The starting design is a nanobody set against a MoaD/ThiS family protein from Ilumatobacteraceae.

Target: MAQVTFAKALQRHVDCPPATIEADTLRGVFDGYFAQFPAARTYVLDEHGAVRRHIAVFVAGELIADRGGLADGVDADDDVHVFQALSGGAT

Starting nanobody: QVQLQESGGGLVQPGGSLRLSCAASGSNVEFALRGWYRQAPGKQRELVAAIFAVGLLLYADSVKGRFTISRDNAKNTVYLQMNSLKPEDTAVYYCTAVAKGTRERYWGQGTQVTVSS

Backbone model:
């Protein structure tokens, strides 16, 4: 089961507490997470279901490859970390 | 194989400081993520701090401003500087690392930190 954690800065704006989600792709992880915490969805995903440009998502410590399809594989016990990227650095 | 060894735990008074170290040995594995978790009796294990290979840092709310994670790549070691310690910081502290590419996760055996007068 993947553990989903949002950076503190994001938690100030929306209800996005840490949670554990059972899924084998990032899409599945986010579907499960946003079912529990729906307000977080529009903070992370745009209207097309892609990760917004100012959001960085890491799986197992590495930046995801597929921001649009969210097809990145997620193994049991993988961490999914969500950060707000700064405009000057991470974007 | 990769092994993680914690050190620096112990008994300390409230308001005191400790520095934990986590040395990685065994093979020349690059890590995507290194960090510290803790587990108090009767509680679930929780993230304390993490450092990503790209330099991003993450802290639990309960320790932000008091704890600092850092690394020394030449020694393949990660540190947790713990200042202004409180009794609620009492726990077994585990270091962890995730390998790039393979995603293999490694855990140390844990080091006890006890904050008590």
């Amino acid at each position: 089961m993947a553990q989903v954690t949002f950076a503190k800065a994001l938690q100030r704006h929306v209800d996005c507490p840490p949670a554990t989600i059972e899924a084998d792709t990032l899409r599945g992880v986010f579907d499960g997470y946003f079912a529990q915490f729906p307000a977080a969805r529009t903070y992370v995903l745009d209207e097309h279901g892609a990760v917004r440009r100012h959001i960085a998502v890491f799986v197992a410590g590495e930046l995801i490859a597929d921001r649009g399809g969210l097809a990145d594989g997620v193994d049991a016990d993988d961490d999914v970390h969500v950060f707000q990227a700064l405009s000057g650095g991470a974007t | 194989q990769v092994q993680l060894q914690e050190s620096g735990g112990g008994l300390v008074q409230p308001g005191g400081s400790l520095r934990l170290s986590c040395a990685a040995s065994g093979s020349n594995v690059e890590f995507a993520l290194r960090g510290w978790y803790r587990q108090a009796p009767g509680k679930q294990r929780e993230l304390v701090a993490a450092i990503f290979a790209v330099g991003l840092l993450l802290y639990a709310d309960s320790v932000k401003g008091r704890f600092t994670i850092s690394r020394d790549n030449a020694k393949n070691t990660v540190y947790l500087q713990m200042n202004s310690l409180k009794p609620e910081d009492t726990a077994v502290y585990y270091c962890t690392a995730v390998a790039k590419g393979t995603r293999e996760r490694y855990w140390g055996q844990g080091t006890q930190v006890t904050v008590s007068s």

All structures and binding effects here are model predictions, not experimental findings. Residues are numbered sequentially along each chain, without an antibody scheme.

The nanobody's CDR2 lies across target strands bearing Phe58, His81 and Phe83. CDR1 meets the target's Gly61 and Glu62, CDR3 reaches its Asp78 and Asp79, and the binder's framework Asp61 pairs with target Lys8. Each round alters the baseline, the best design so far.

## Round 1: Position 103

The first swap is arginine 103 to phenylalanine. The binder's arginine rests on target Ala60, hydrogen-bonds to the Gly73 backbone and forms a salt bridge with Asp78.

With this swap, the complex is predicted to be far less stable. No reliable pose emerges, plausibly because phenylalanine offers neither a charge nor a hydrogen-bond donor.

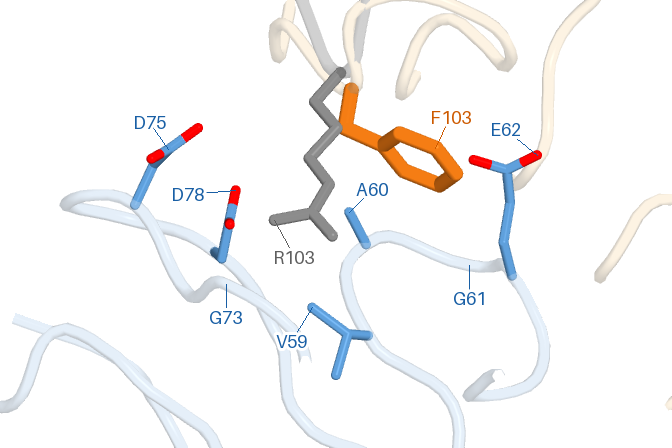
Arginine 103 (gray) to phenylalanine (orange), overlaid on the earlier pose, with target Ala60, Gly73 and Asp78 in blue. The close-ups each come from a single predicted structure, whose polar contacts are dashed; the discussion ignores those that don't recur across predictions.

## Round 2: Positions 52, 100 and 101

This round takes phenylalanine 52 to isoleucine, lysine 100 to tyrosine and glycine 101 to alanine. The phenylalanine lies against target Phe58, Gly61, His81 and Phe83, while the other two graze Glu62.

The trio seems to hurt predicted binding badly, leaving the pose uncertain. Isoleucine may cover the strands poorly, but no swap can be singled out.

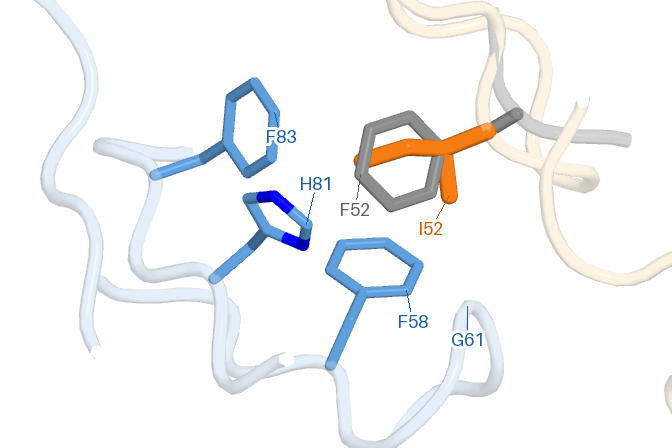
Phenylalanine 52 to isoleucine, overlaid on the earlier pose by target Phe58, His81 and Phe83.

## Round 3: Position 56

Next is leucine 56 to isoleucine, where the binder nestles against target Phe58 and Phe83.

The swap loosens the modelled grip, and the binder has no dependable placement. Isoleucine is just as greasy but branches nearer the backbone, so shape probably matters here.

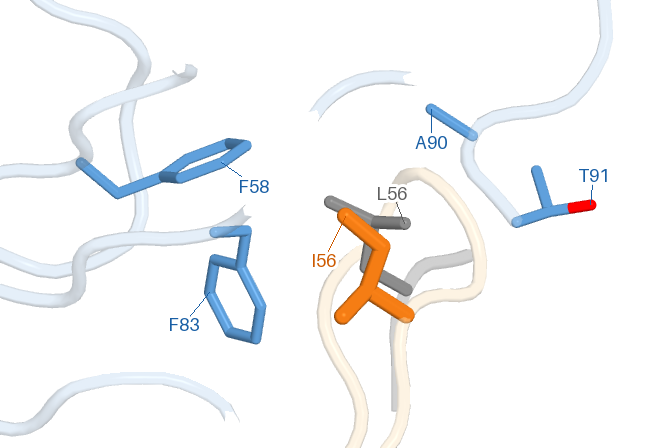
Leucine 56 to isoleucine, beside target Phe58 and Phe83.

## Round 4: Positions 32, 52 and 54

The swaps are alanine 32 to serine, phenylalanine 52 to glutamine and valine 54 to isoleucine. The alanine touches target Gly61 and Glu62, the phenylalanine spans Phe58, Gly61, His81 and Phe83, and the valine meets Phe58.

Together they probably improve binding, the model predicts, and become the baseline. Binder Ser32 adds a hydrogen bond to the target's Ala60 backbone. Binder Gln52 adds one to target His81 while still touching both phenylalanines, and binder Ile54 keeps the Phe58 contact. The binder's Leu33 also settles against target Gly61, Asp79 and His81. Gaining polar bonds while keeping hydrophobic cover may explain the shared benefit.

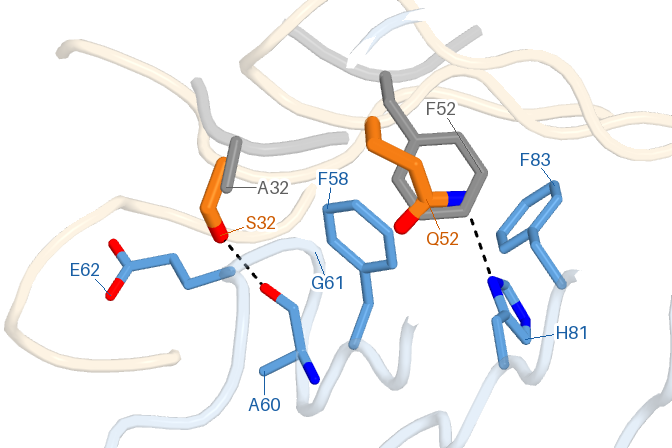
Phenylalanine 52 to glutamine and alanine 32 to serine, near target Ala60, Gly61 and His81.

## Round 5: Positions 53 and 56

Here we try alanine 53 to valine and leucine 56 to glycine. The alanine skims target Gly61, and the leucine leans on Phe58 and Phe83.

Predicted affinity decreases, with no trustworthy pose. Glycine leaves nothing to cover the target's rings, a likely cost, though valine may also crowd its neighbors.

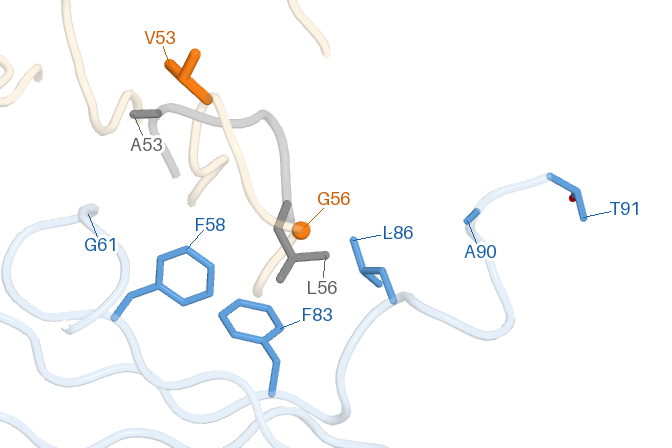
Leucine 56 to glycine and alanine 53 to valine, with target Phe58, Gly61 and Phe83.

## Round 6: Positions 59 and 100

This pair is tyrosine 59 to asparagine and lysine 100 to arginine. The tyrosine has no lasting target contact, while the lysine lies against target Glu62.

With both in place, the complex is expected to be more stable, and they carry forward. Binder Arg100 forms a salt bridge with target Glu62, the likeliest benefit, although the swaps are not tested separately. Binder Asn59 makes no consistent contact. Elsewhere, binder Gln52 gains packing against target His81, while binder Ser32 and Leu58 lose touch with target Gly61 and Ala7, respectively.

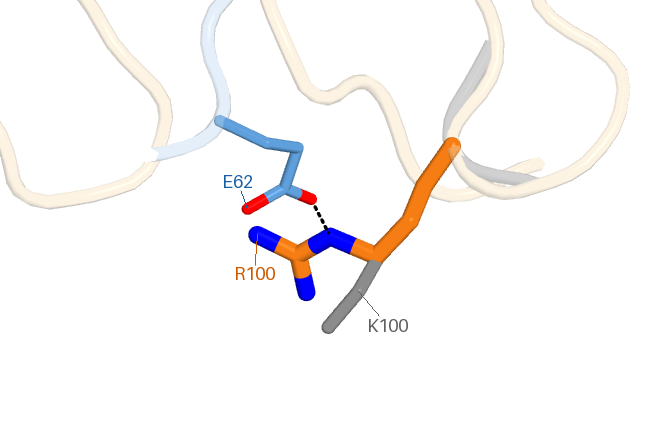
Lysine 100 to arginine, beside target Glu62.

## Round 7: Positions 57 and 103

Now come leucine 57 to tyrosine and arginine 103 to methionine. The leucine brushes target Phe83, and the arginine engages Ala60, Gly73 and Asp78.

The pair seems to hurt modelled binding severely, and no clear pose results. Methionine keeps much of arginine's reach without its charged tip, so the cause may be that of round 1, though tyrosine could contribute.

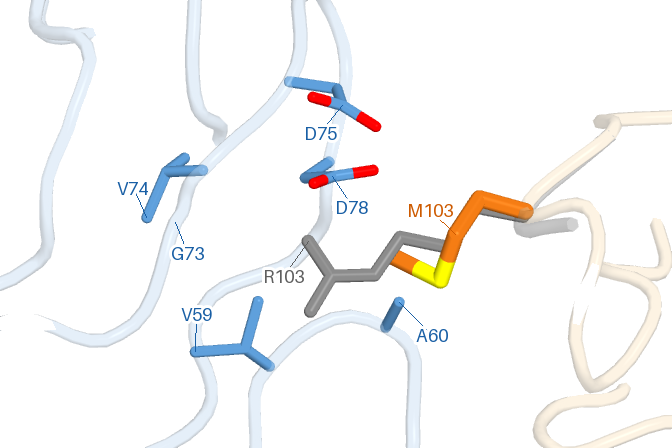
Arginine 103 to methionine, overlaid on the earlier pose near target Gly73 and Asp78.

## Round 8: Positions 55 and 57

The swaps are glycine 55 to threonine and leucine 57 to glutamate. The glycine has no persistent contact, and the leucine only grazes target Phe83.

They greatly loosen the predicted grip, leaving the placement unresolved. The old contacts don't explain this. The loop may need glycine's flexibility, or the new charge may be unwelcome.

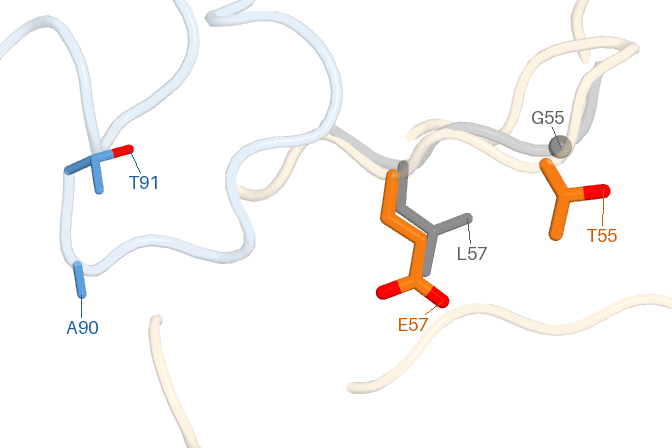
Leucine 57 to glutamate and glycine 55 to threonine, with target Ala90 and Thr91.

## Round 9: Positions 33, 56 and 100

This round combines leucine 33 to glutamate, leucine 56 to isoleucine and arginine 100 to tyrosine. Binder Leu33 touches target Ala60, Gly61, Asp79 and His81. Binder Leu56 meets target Phe58 and Phe83, and the arginine pairs with Glu62.

The model suggests these impair binding heavily, and offers no firm pose. Each is suspect: glutamate brings negative charge toward target Asp79, tyrosine cannot form the salt bridge, and isoleucine already fared poorly alone.

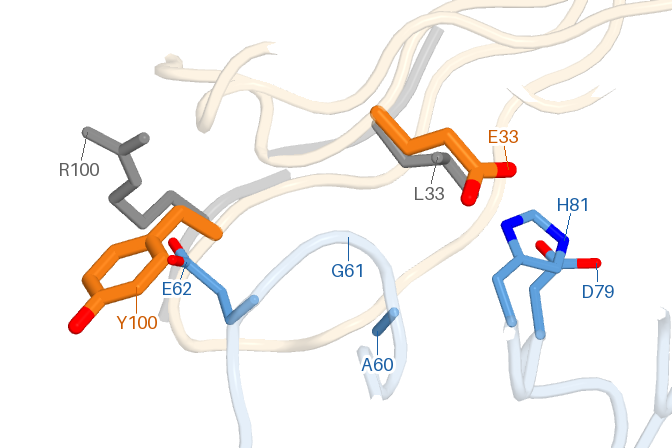
Arginine 100 to tyrosine and leucine 33 to glutamate, overlaid on the earlier pose by target Glu62 and Asp79.

## Round 10: Positions 33 and 58

Next are leucine 33 to tyrosine and leucine 58 to phenylalanine. The first sits against target Ala60, Gly61, Asp79 and His81, the second against Thr5, His81 and Phe83.

Computed affinity drops sharply, and the pose is unclear. One or both rings may be too bulky for spaces that leucine fills.

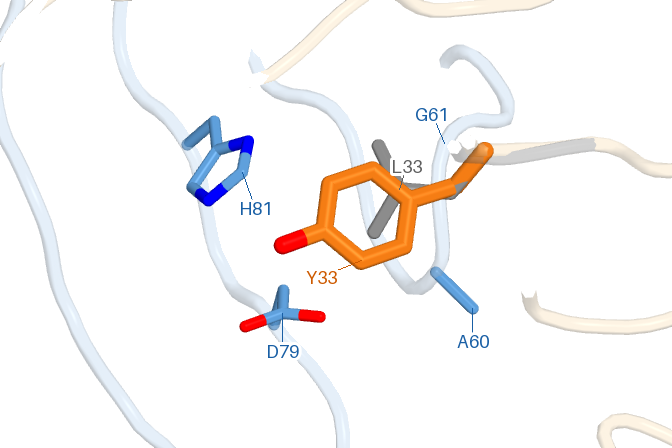
Leucine 33 to tyrosine, overlaid on the earlier pose by target Gly61, Asp79 and His81.

## Round 11: Positions 57, 58 and 103

Here the swaps are leucine 57 to arginine, leucine 58 to methionine and arginine 103 to glutamate. The first leucine skims target Phe83, and the second covers Thr5, His81 and Phe83. The arginine holds Ala60, Gly73 and Asp78.

This complex is predicted to be much less stable, with no convincing arrangement. Glutamate would repel target Asp78, which may be reason enough, so we learn little about the other swaps.

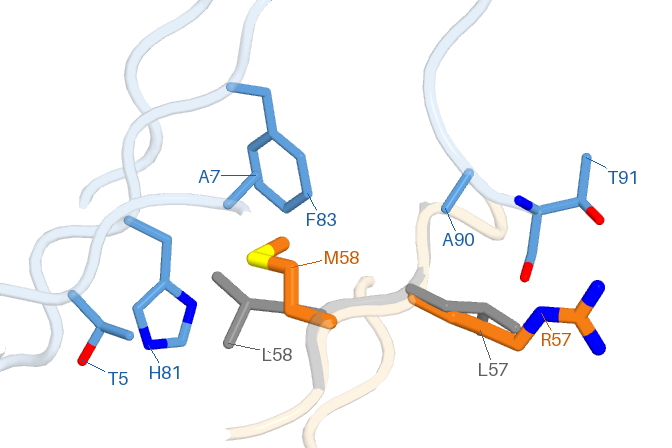
Leucine 58 to methionine and leucine 57 to arginine, overlaid on the earlier pose by target Thr5, His81 and Phe83.

## Round 12: Positions 32 and 52

Serine 32 to alanine and glutamine 52 to phenylalanine restore two starting residues. The serine hydrogen-bonds to the target's Ala60 backbone, and the glutamine to its His81.

The reversal seems to hurt predicted binding greatly. Both residues still touch the target, but both hydrogen bonds vanish. Binder Val98 gains target Ala60, while binder Leu33 loses target Asp79 and His81, and binder Leu47 loses target Thr5. Since binder Ile54 remains, the polar pair probably supplied much of round 4's gain.

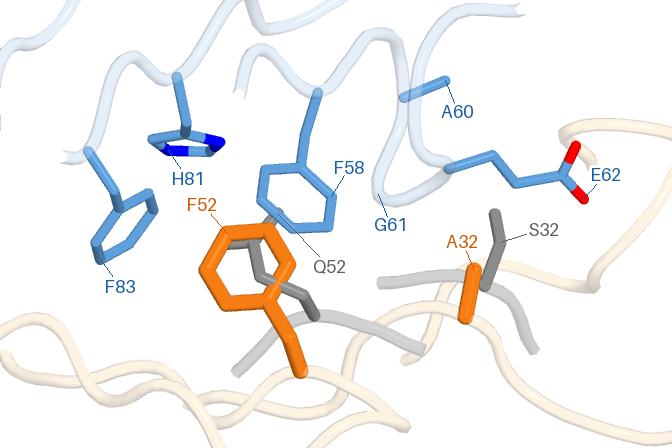
Glutamine 52 to phenylalanine and serine 32 to alanine, near target Ala60 and His81.

## Round 13: Position 57

The swap is leucine 57 to alanine, at a spot that just brushes target Phe83.

It improves the modelled grip and joins the baseline. Alanine makes the same glancing contact, so the contacts don't explain the gain. A small side chain may suit the loop, consistent with the poor showing of tyrosine, glutamate and arginine here, though those came with other swaps.

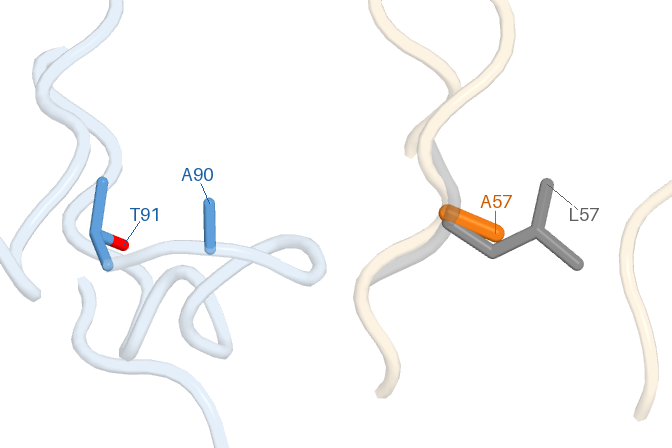
Leucine 57 to alanine, with target Ala90 and Thr91.

## Round 14: Position 105

We try arginine 105 to lysine. The arginine hydrogen-bonds to the target's Asp77 backbone and forms a salt bridge with Asp79.

This probably makes little difference to predicted binding, and the baseline keeps arginine. Lysine preserves both interactions, suggesting that either long, positive side chain serves.

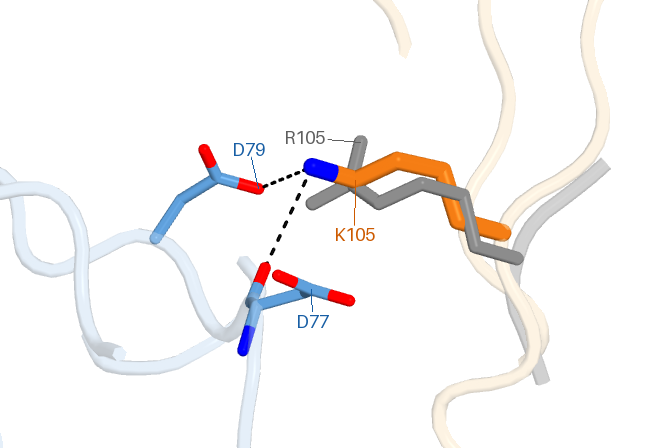
Arginine 105 to lysine, beside target Asp77 and Asp79.

## Round 15: Positions 28 and 52

The pair is asparagine 28 to aspartate and glutamine 52 to phenylalanine. The asparagine has no regular target contact. The glutamine touches target Phe58, Gly61 and Phe83 and hydrogen-bonds to His81.

Expected affinity falls steeply, and the model cannot settle on a pose. Losing that hydrogen bond fits round 12, although the added negative charge may also count.

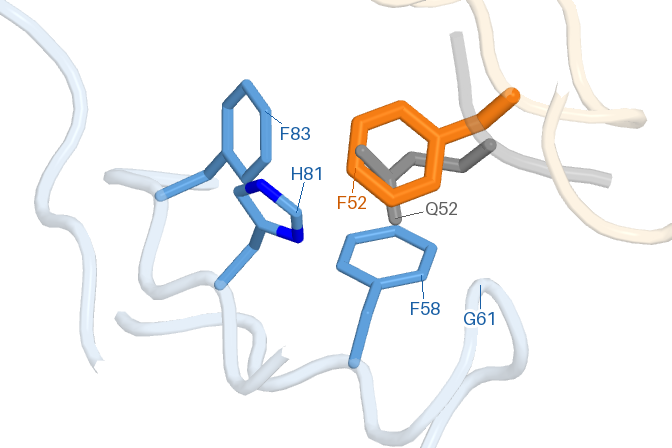
Glutamine 52 to phenylalanine, among target Phe58, Gly61, His81 and Phe83.

## Round 16: Positions 50 and 105

These swaps are alanine 50 to histidine and arginine 105 to lysine. The alanine lightly touches target His81, and the arginine engages Asp77 and Asp79.

With both, the complex is predicted to be far less stable and lacks a reliable pose. Lysine alone was tolerated, which points to histidine, perhaps crowding the target's His81.

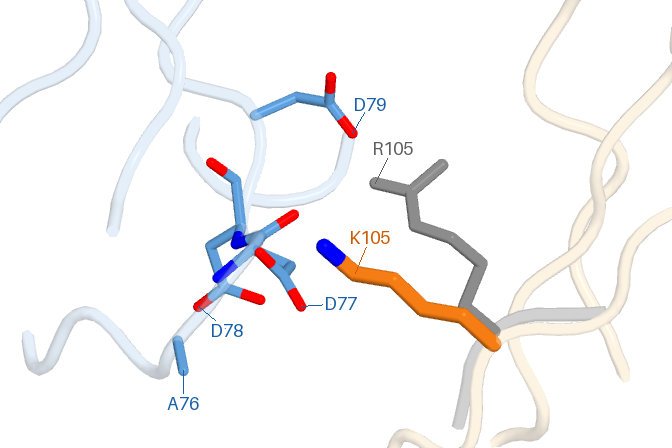
Arginine 105 to lysine, overlaid on the earlier pose by target Asp77 and Asp79.

## What this target wants

The best design comes from round 13 and carries Ser32, Gln52, Ile54, Ala57, Asn59 and Arg100. It is predicted to bind far better than the start, with moderate confidence in its interface.

Final nanobody: QVQLQESGGGLVQPGGSLRLSCAASGSNVEFSLRGWYRQAPGKQRELVAAIQAIGLALNADSVKGRFTISRDNAKNTVYLQMNSLKPEDTAVYYCTAVARGTRERYWGQGTQVTVSS

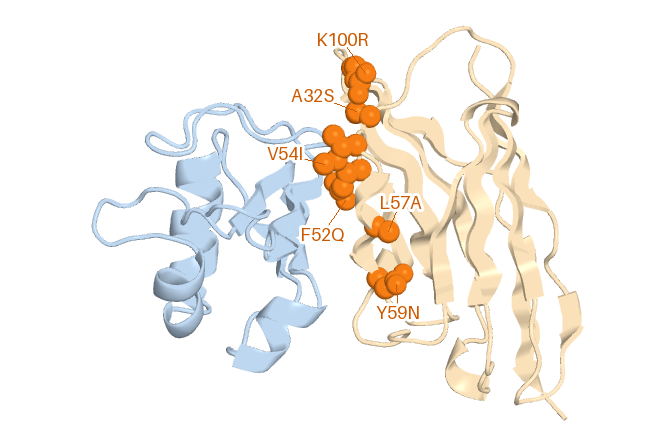
The final complex, with the target pale blue, the binder pale orange and changed side chains as orange spheres.

The predictions favor aliphatic cover over the target's strands: binder Ile54 and Leu56 on target Phe58, binder Leu56 and Leu58 on target Phe83, and binder Leu33 by target His81. Among these, they favor hydrogen bonds from binder Gln52 to target His81 and from binder Ser32 to the target's Ala60 backbone.

They also favor positive side chains facing the target's acids: binder Arg100 for target Glu62, binder Arg103 for target Asp78, and arginine or lysine at binder position 105 for target Asp79. The binder's Asp61 complements target Lys8 throughout the retained designs' framework.

The models advise against removing the binder's charge at 103 or reshaping its Leu56. Less certainly, they disfavor bulk at binder positions 33, 50, 57 and 58, and negative charge near the target's acidic patch.